The binder covers a largely hydrophobic patch on a beta/gamma crystallin from Parasphingorhabdus, formed by one face of a helix, a neighbouring strand and nearby loops.

Target sequence: MKKAAMKIIAALGILSLPTPALAYHTVRVGDASQIKFVISGNRVYLRNLDSFDSNWLGCCYNYWMDLTTETGKSQYAYFLLRYASGESIDLLVNDRTQPGAIYHLGNFM

The starting design is a 91-residue minibinder that meets this patch with its first two helices.

Starting sequence: SNKKEILKTPEIALELLYDLIEGSSDKRLKKKAKKAAKVMIRKFAADAEEYGVDFDLEDFEDDFDDSEEGLKKFAKKLKALLKKIKKKMNQ

Here is the predicted structure of the unmutated complex.
């Protein structure tokens, strides 16, 4: 008759693994007609995103739609439709603390 | 140079909206594109006039109906404006 009542105390150290930060920041603008934009070179710069979320950089050349690309032209067309109607628009960038092109836009929040 | 760059953004905007009016099968999208084109024409008119392009705003202030015929009439005028802009960009 074998009695093996062994309780193994396994001390598992739970290591906290670093999680890489997700790259996207989003702002919702409730009335896209309030977005100020300026035309320079092949870019449409959005000048006042900090007016809608103060964590975003201010005026005037930090965020843009790149008119040299089909993606940027499509973004501009969508932006124009929302701007003219005064509907809401969601704008995504990779990092709102750095200048950069709009990564994605839509009505998804 | 600067004239060409200043006119490029309204030229691209209005061309994209023209393409939506002509190419879409969605009547709601055509209506929105027409409304957006009217807004952009007014917004860009002062800058365009400074660089020698008369947008002829009266041609676009009319209330074109949203029938297929009305949208085609609006698109025809928008195409004519685009031709004027492109011609001036190349001078």
């Amino acid at each position: 008759m074998k009695k093996a009542a062994m309780k193994i105390i396994a001390a598992l150290g739970i290591l906290s693994l670093p999680t890489p930060a997700l790259a996207y920041h989003t702002v919702r603008v409730g009335d896209a007609s309030q977005i100020k934009f300026v035309i320079s070179g092949n870019r449409v710069y959005l000048r006042n995103l900090d007016s809608f979320d103060s964590n975003w950089l201010g005026c005037c050349y930090n965020y843009w739609m790149d008119l040299t690309t089909e993606t940027g032209k499509s973004q501009y067309a969508y932006f124009l439709l929302r701007y003219a109607s005064g509907e809401s628009i969601d704008l995504l960038v990779n990092d709102r603390t750095q200048p950069g092109a709009i990564y994605h836009l839509g009505n998804f929040m | 140079s600067n004239k060409k760059e200043i006119l490029k953004t309204p030229e691209i905007a209005l061309e994209l909206l023209y393409d939506l009016i002509e190419g879409s099968s969605d009547k709601r999208l055509k209506k929105k594109a027409k409304k957006a084109a009217k807004v952009m024409i007014r917004k860009f008119a002062a800058d365009a006039e400074e660089y020698g392009v008369d947008f002829d705003l009266e041609d676009f202030e009319d209330d074109f109906d949203d029938s297929e015929e009305g949208l085609k009439k609006f698109a025809k005028k928008l195409k004519a404006l685009l031709k004027k802009i492109k011609k001036k960009m190349n001078q």

All structures and binding outcomes here are computer predictions, not measurements. Each mutant is built on the running best, and its swaps carry forward only if it improves on that design. Residues are the binder's unless marked as the target's.

The first mutant takes Thr9 to Asn and Glu11 to Tyr, both in helix 1. Thr9 rests on target Ile39 and Tyr76, while Glu11 has no lasting contact. Following these swaps, the target is predicted to be bound far better, and this becomes the running best. Asn9 keeps only target Ile39, Tyr11 stays free, and Leu16 shifts from target Lys73 and Ala77 to Tyr76. These contacts do not clearly explain the gain.

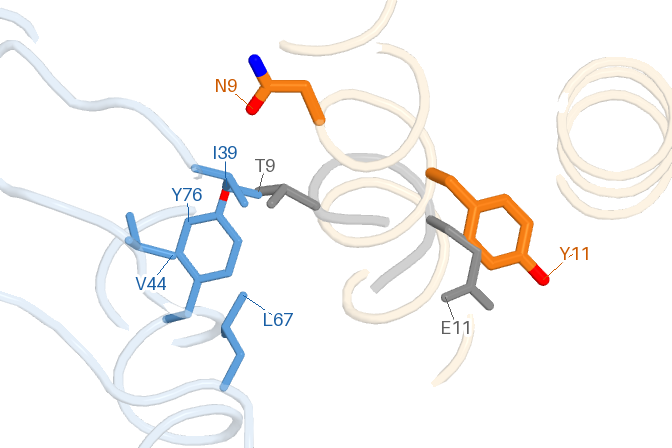
Thr9 to Asn and Glu11 to Tyr, with old side chains gray, new ones orange, and target Ile39, Leu67 and Tyr76 blue. Throughout, dashed lines are the polar contacts of just the one model drawn; some don't hold up in repeat predictions, and the text doesn't count them.

Lys27 to Pro and Ala48 to Leu alter helix 2 residues that lie off the interface. In silico, affinity improves over the running best, and both swaps are kept. Neither new residue engages the target, but Lys8 gains a hydrogen bond to the backbone of target Gly41 and Ile12 reaches target Ile39, suggesting an indirect effect.

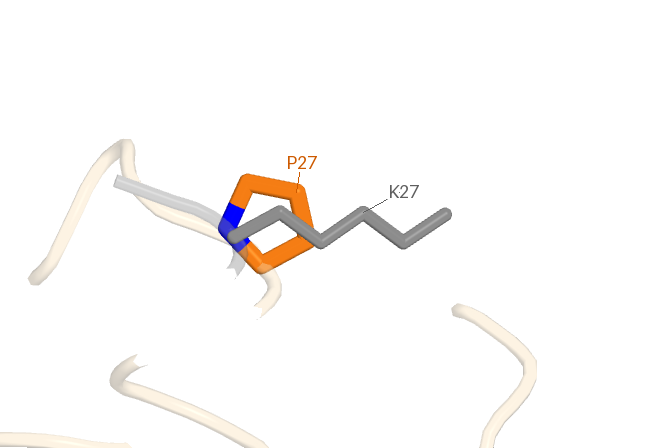
Lys27 to Pro, with no target residue near enough to draw.

Next come Ala13 to Met and Leu29 to Met. Ala13, in helix 1, sits against target Tyr76 and Leu80; Leu29, in helix 2, grazes target Leu81. When both are introduced, the modelled complex is far weaker. No reliable binding arrangement emerges, perhaps because methionine overfills the space at position 13.

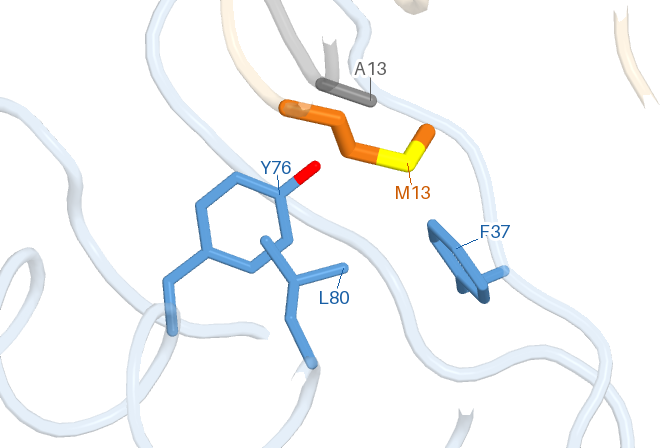
Ala13 to Met beside target Phe37, Tyr76 and Leu80.

Lys8 to Asn is paired with Ala13 to Pro. Lys8 touches target Ile39 and bonds to the target's Gly41 backbone, while Ala13 meets target Tyr76 and Leu80. Relative to the running best, the pair makes a roughly equivalent binder in prediction and is not kept. Asn8 only brushes target Ile39, Pro13 retains alanine's partners, and Met40 picks up target Phe37. Proline seems compact enough to fit.

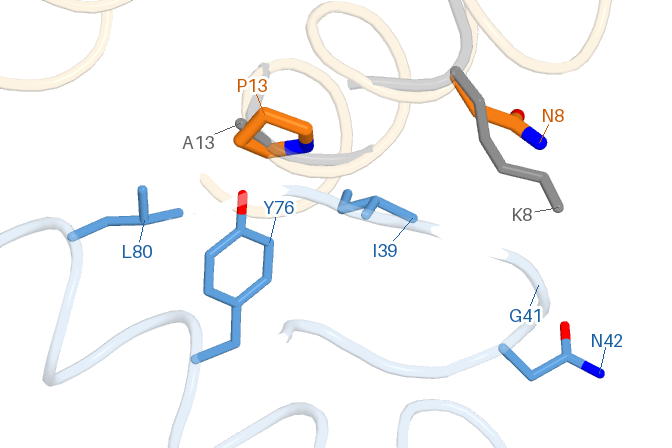
Ala13 to Pro and Lys8 to Asn, with target Ile39, Gly41, Tyr76 and Leu80.

Asn9 to Ala comes with Met40 to Leu. In the running best, Asn9 both touches target Ile39 and hydrogen-bonds to its backbone; Met40, in helix 2, spans target Leu80 and Tyr83. The swaps leave the predicted hold far looser. Ala9 cannot make that bond, Leu40 misses target Tyr83, and Lys8 and Ile12 slip to other partners. Either swap could be responsible.

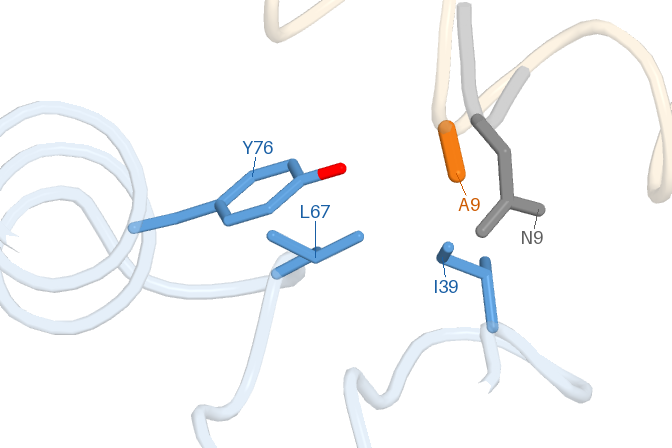
Asn9 to Ala near target Ile39, Leu67 and Tyr76, with the old binder overlaid on the new pose.

Glu5 to Gln and Ala13 to His both fall in helix 1, where Glu5 skims target Ser40 and Gly41 and Ala13 faces target Tyr76 and Leu80. Following these swaps, the target is expected to be bound far worse. The binder cannot be placed with confidence, plausibly because the histidine ring crowds the target helix.

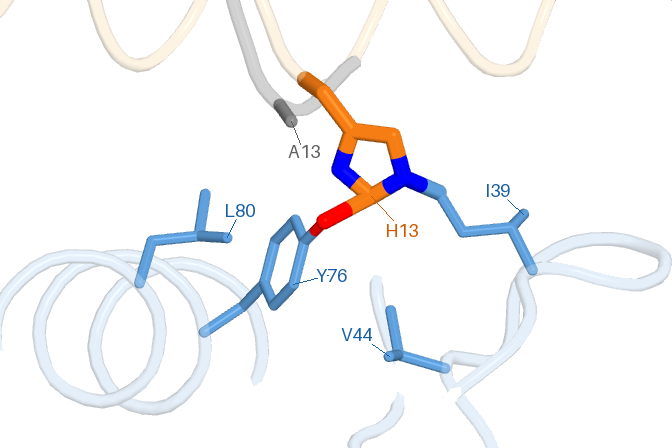
Ala13 to His among target Ile39, Tyr76 and Leu80.

Glu5 to Ser changes the same light contact, while Val39 to Phe replaces a helix 2 residue resting on target Ala84. In silico, affinity declines sharply. Ser5 loses touch, Phe39 adds target Tyr83, and Lys32 forms a salt bridge with target Glu87. However, Lys8 and Asn9 lose their bonds to the target backbone, so bulk on helix 2 may pull helix 1 away from the strand.

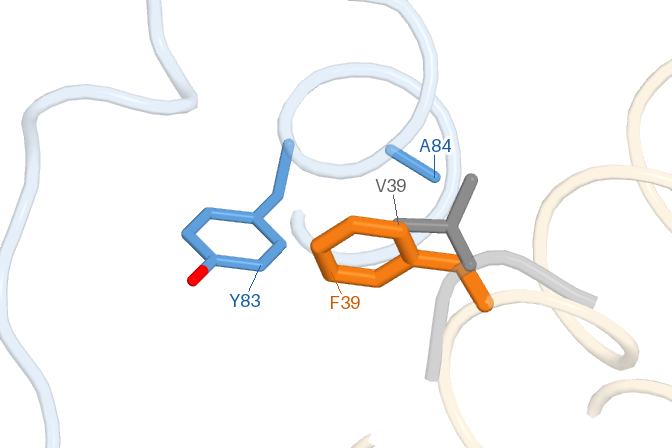
Val39 to Phe against target Tyr83 and Ala84.

Asn9 to Trp and Leu20 to Ile replace helix 1 partners of target Ile39 and Leu81, respectively. When they are introduced, the computed complex is much weaker. Its geometry is uncertain; tryptophan is probably too bulky to take over asparagine's place along the strand.

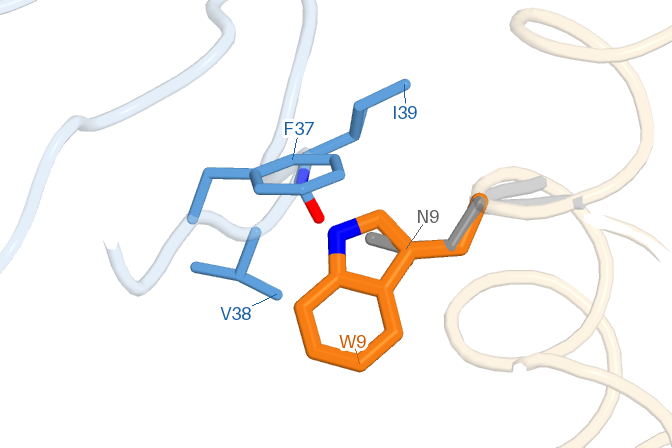
Asn9 to Trp by target Phe37, Val38 and Ile39, overlaid on the earlier pose.

Leu20 to Trp and Lys32 to Tyr converge on target Leu81, which Leu20 lies against and Lys32 grazes from helix 2. Relative to the running best, they make a far poorer predicted binder. Yet Trp20 covers target Ala77 and Leu81, and Tyr32 hydrogen-bonds to the target's Ser85, Glu87 and Leu81 backbone. These richer contacts do not explain the loss.

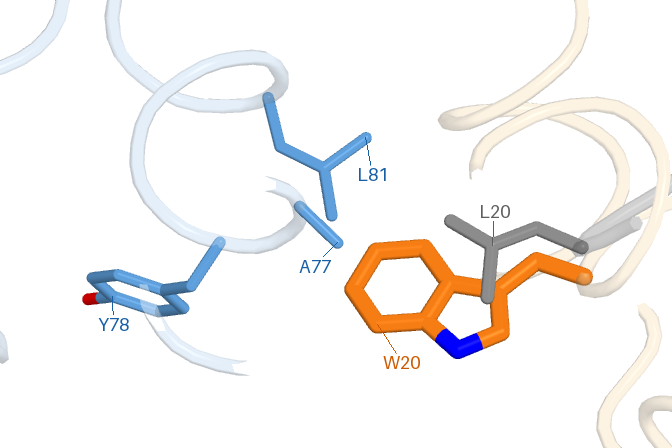
Leu20 to Trp with target Ala77, Tyr78 and Leu81.

Lys32 to Arg and Phe44 to Tyr follow in helix 2. Lys32 lightly touches target Leu81, and Phe44 has no stable partner at this stage. The swaps leave the modelled hold tighter, giving a new running best. Arg32 lies on target Leu81 and forms a salt bridge with target Glu87, despite the like charge of target Arg82 nearby. Tyr44 just reaches target Phe37. Either change may help.

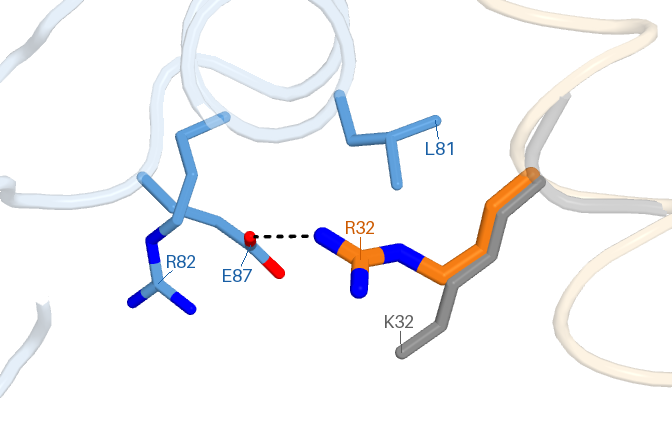
Lys32 to Arg with target Leu81, Arg82 and Glu87.

Ala13 to Val and Ala33 to Val add branching where Ala13 meets target Tyr76 and Leu80 and where Ala33, in helix 2, skims target Leu81. Following these swaps, predicted binding is far worse. No dependable placement is found. Valine branches close to the backbone and may clash at position 13 where proline's tied-back ring does not, though Val33 could contribute.

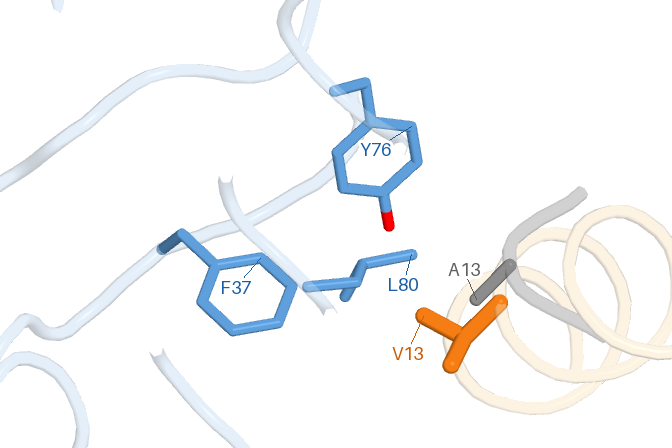
Ala13 to Val near target Phe37, Tyr76 and Leu80.

Asn9 to His and Leu17 to Tyr put rings at helix 1 contacts with target Ile39 and Leu80, respectively. In silico, affinity falls far below the running best. The binding mode is unresolved: histidine may miss the backbone bond, or tyrosine may crowd the target helix.

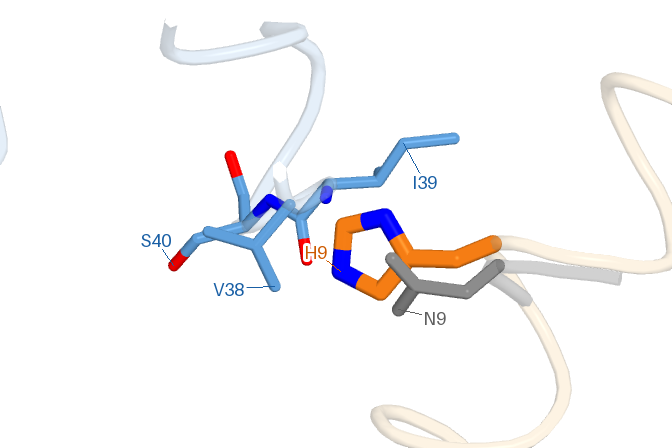
Asn9 to His by target Val38, Ile39 and Ser40, overlaid on the earlier pose.

Pro27 to Leu changes a residue outside the interface, while Arg32 to Lys reverts the partner of target Leu81 and Glu87. When both are introduced, the predicted complex is about as tight, so Pro27 and Arg32 stay. Leu27 remains free, and Lys32 only brushes target Leu81, without the salt bridge. That bridge therefore seems dispensable, which cautions against crediting arginine alone for the earlier gain.

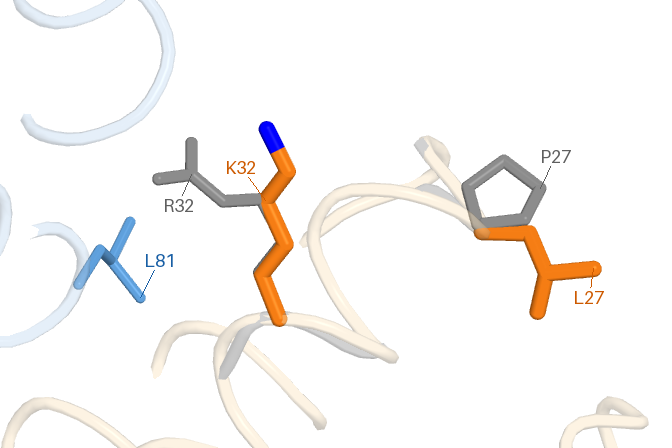
Arg32 to Lys and Pro27 to Leu with target Leu81, the old binder overlaid on the new pose.

Ile12 to Arg accompanies Arg32 to Phe. Ile12, in helix 1, nestles among target Ile39, Leu67 and Tyr76, and Arg32 pairs with target Glu87. Relative to the running best, this is computed to be a far poorer binder. It finds no convincing position, most likely because a charge enters a hydrophobic pocket.

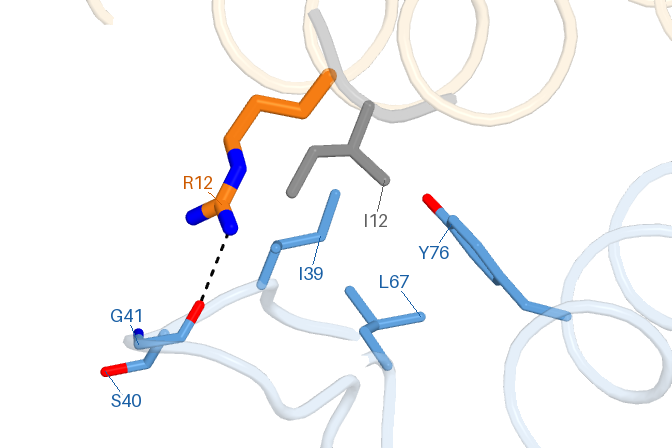
Ile12 to Arg among target Ile39, Leu67 and Tyr76.

Asn9 to Asp and Leu20 to Lys place charges at the contacts with target Ile39 and Leu81. They leave the predicted hold looser. Asp9 still touches target Ile39 but loses the backbone bond, possibly because it lacks asparagine's hydrogen-bond donor. Lys20 gives up target Leu81 and merely grazes target Ala77, while Ala13 loses target Leu80.

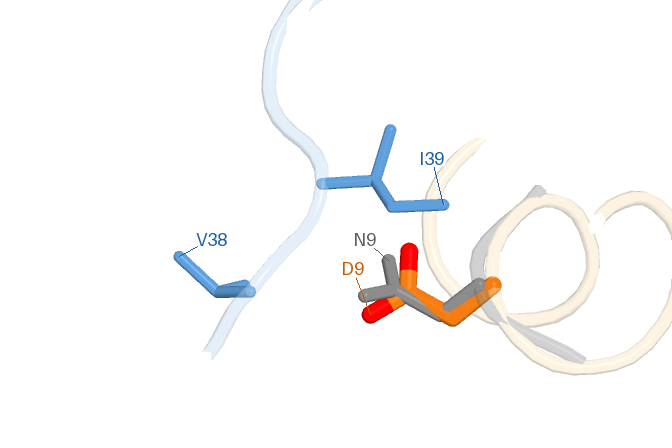
Asn9 to Asp beside target Val38 and Ile39.

Ile12 to Glu and Ala13 to Lys alter neighbours that together cover target Ile39, Leu67, Tyr76 and Leu80. Following these swaps, the target is expected to be bound far less well. No trustworthy complex forms, consistent with the cost of stripping water from charged groups on a nonpolar surface.

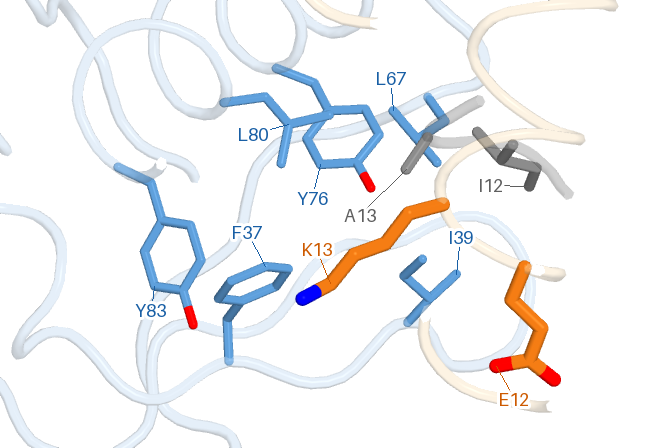
Ala13 to Lys and Ile12 to Glu, with target Ile39, Leu67, Tyr76 and Leu80.

Asn9 to Gln lengthens the amide bonded to target Ile39, and Ile12 to Val shortens the side chain among target Ile39, Leu67 and Tyr76. In silico, affinity is about on par with the running best, which stands. Both residues preserve their contacts, including the backbone bond, and Leu16 adds target Lys73. Keeping the chemistry appears to allow small changes in length.

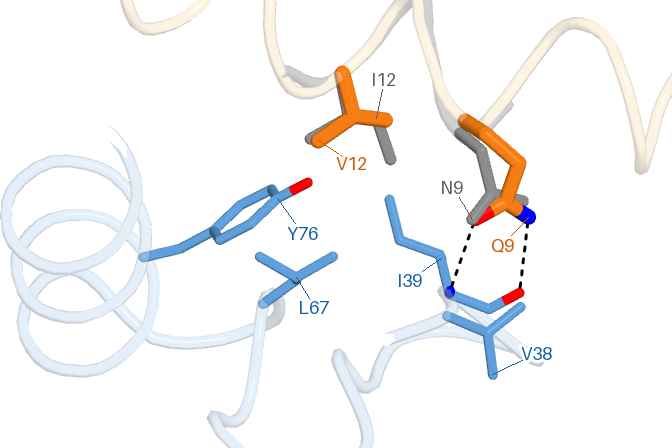
Ile12 to Val and Asn9 to Gln, with target Ile39, Leu67 and Tyr76.

Asn9 to Tyr and Arg32 to Phe replace the polar partners of target Ile39 and Glu87. When these rings are introduced, the modelled complex is far weaker. No clear pose emerges. Both new side chains lack the groups that made the old bonds, and tyrosine may also fit poorly against the strand.

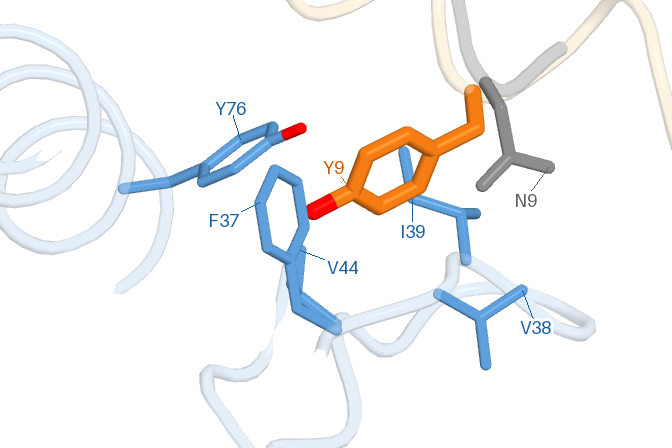
Asn9 to Tyr near target Phe37, Ile39 and Tyr76, overlaid on the earlier pose.

Ala13 to Leu and Leu17 to Met change residues that share target Leu80, with Ala13 also on target Tyr76. Relative to the running best, they make a much poorer binder in prediction. The pose is unreliable although both remain hydrophobic, which again suggests limited room at position 13.

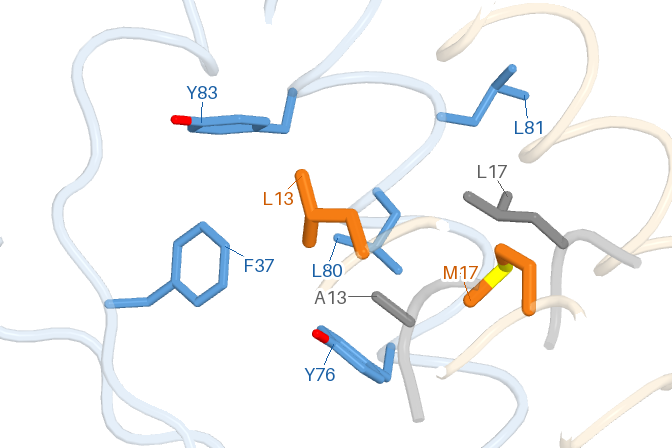
Ala13 to Leu and Leu17 to Met, with target Tyr76, Leu80 and Leu81.

The best design overall carries Thr9 to Asn, Glu11 to Tyr, Lys27 to Pro, Lys32 to Arg, Phe44 to Tyr and Ala48 to Leu. It is predicted to bind far better than the start, with a confidently modelled interface.

Final sequence: SNKKEILKNPYIALELLYDLIEGSSDPRLKKRAKKAAKVMIRKYAADLEEYGVDFDLEDFEDDFDDSEEGLKKFAKKLKALLKKIKKKMNQ

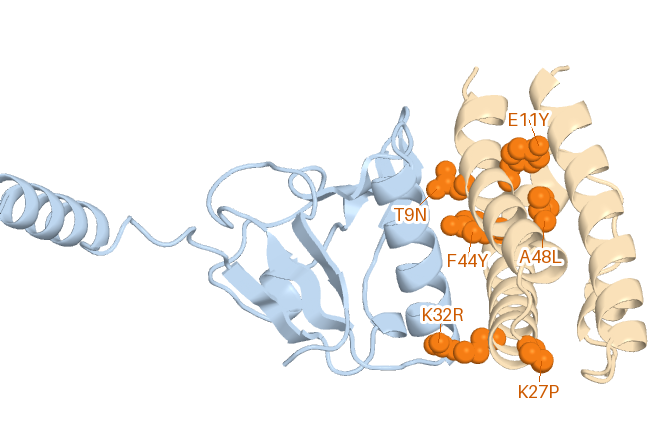
The final complex, with the target pale blue, the binder pale orange and side chains that differ from the start as orange spheres.

Because the swaps come in pairs, preferences at single positions are inferences. Along the target strand and its loop, the predictions favor hydrogen bonds to the backbone: an amide at position 9, Asn or Gln, for target Ile39, with Glu5 and Lys8 reaching target Gly41. They favor Ile or Val at position 12, among target Ile39, Leu67 and Tyr76, and a compact Ala or Pro at position 13.

The target helix is covered by nonpolar side chains: Leu16, Leu17 and Leu20 from helix 1, and Ala36, Val39 and Met40 from helix 2. At the edges, Lys43 lies on target Phe37, and either Arg or Lys serves at position 32. The predictions favor avoiding charges at positions 12, 13 and 20, larger side chains at 13, Ala or Asp at 9, and aromatic rings at 9, 20, 32 and 39, even where a ring adds contacts.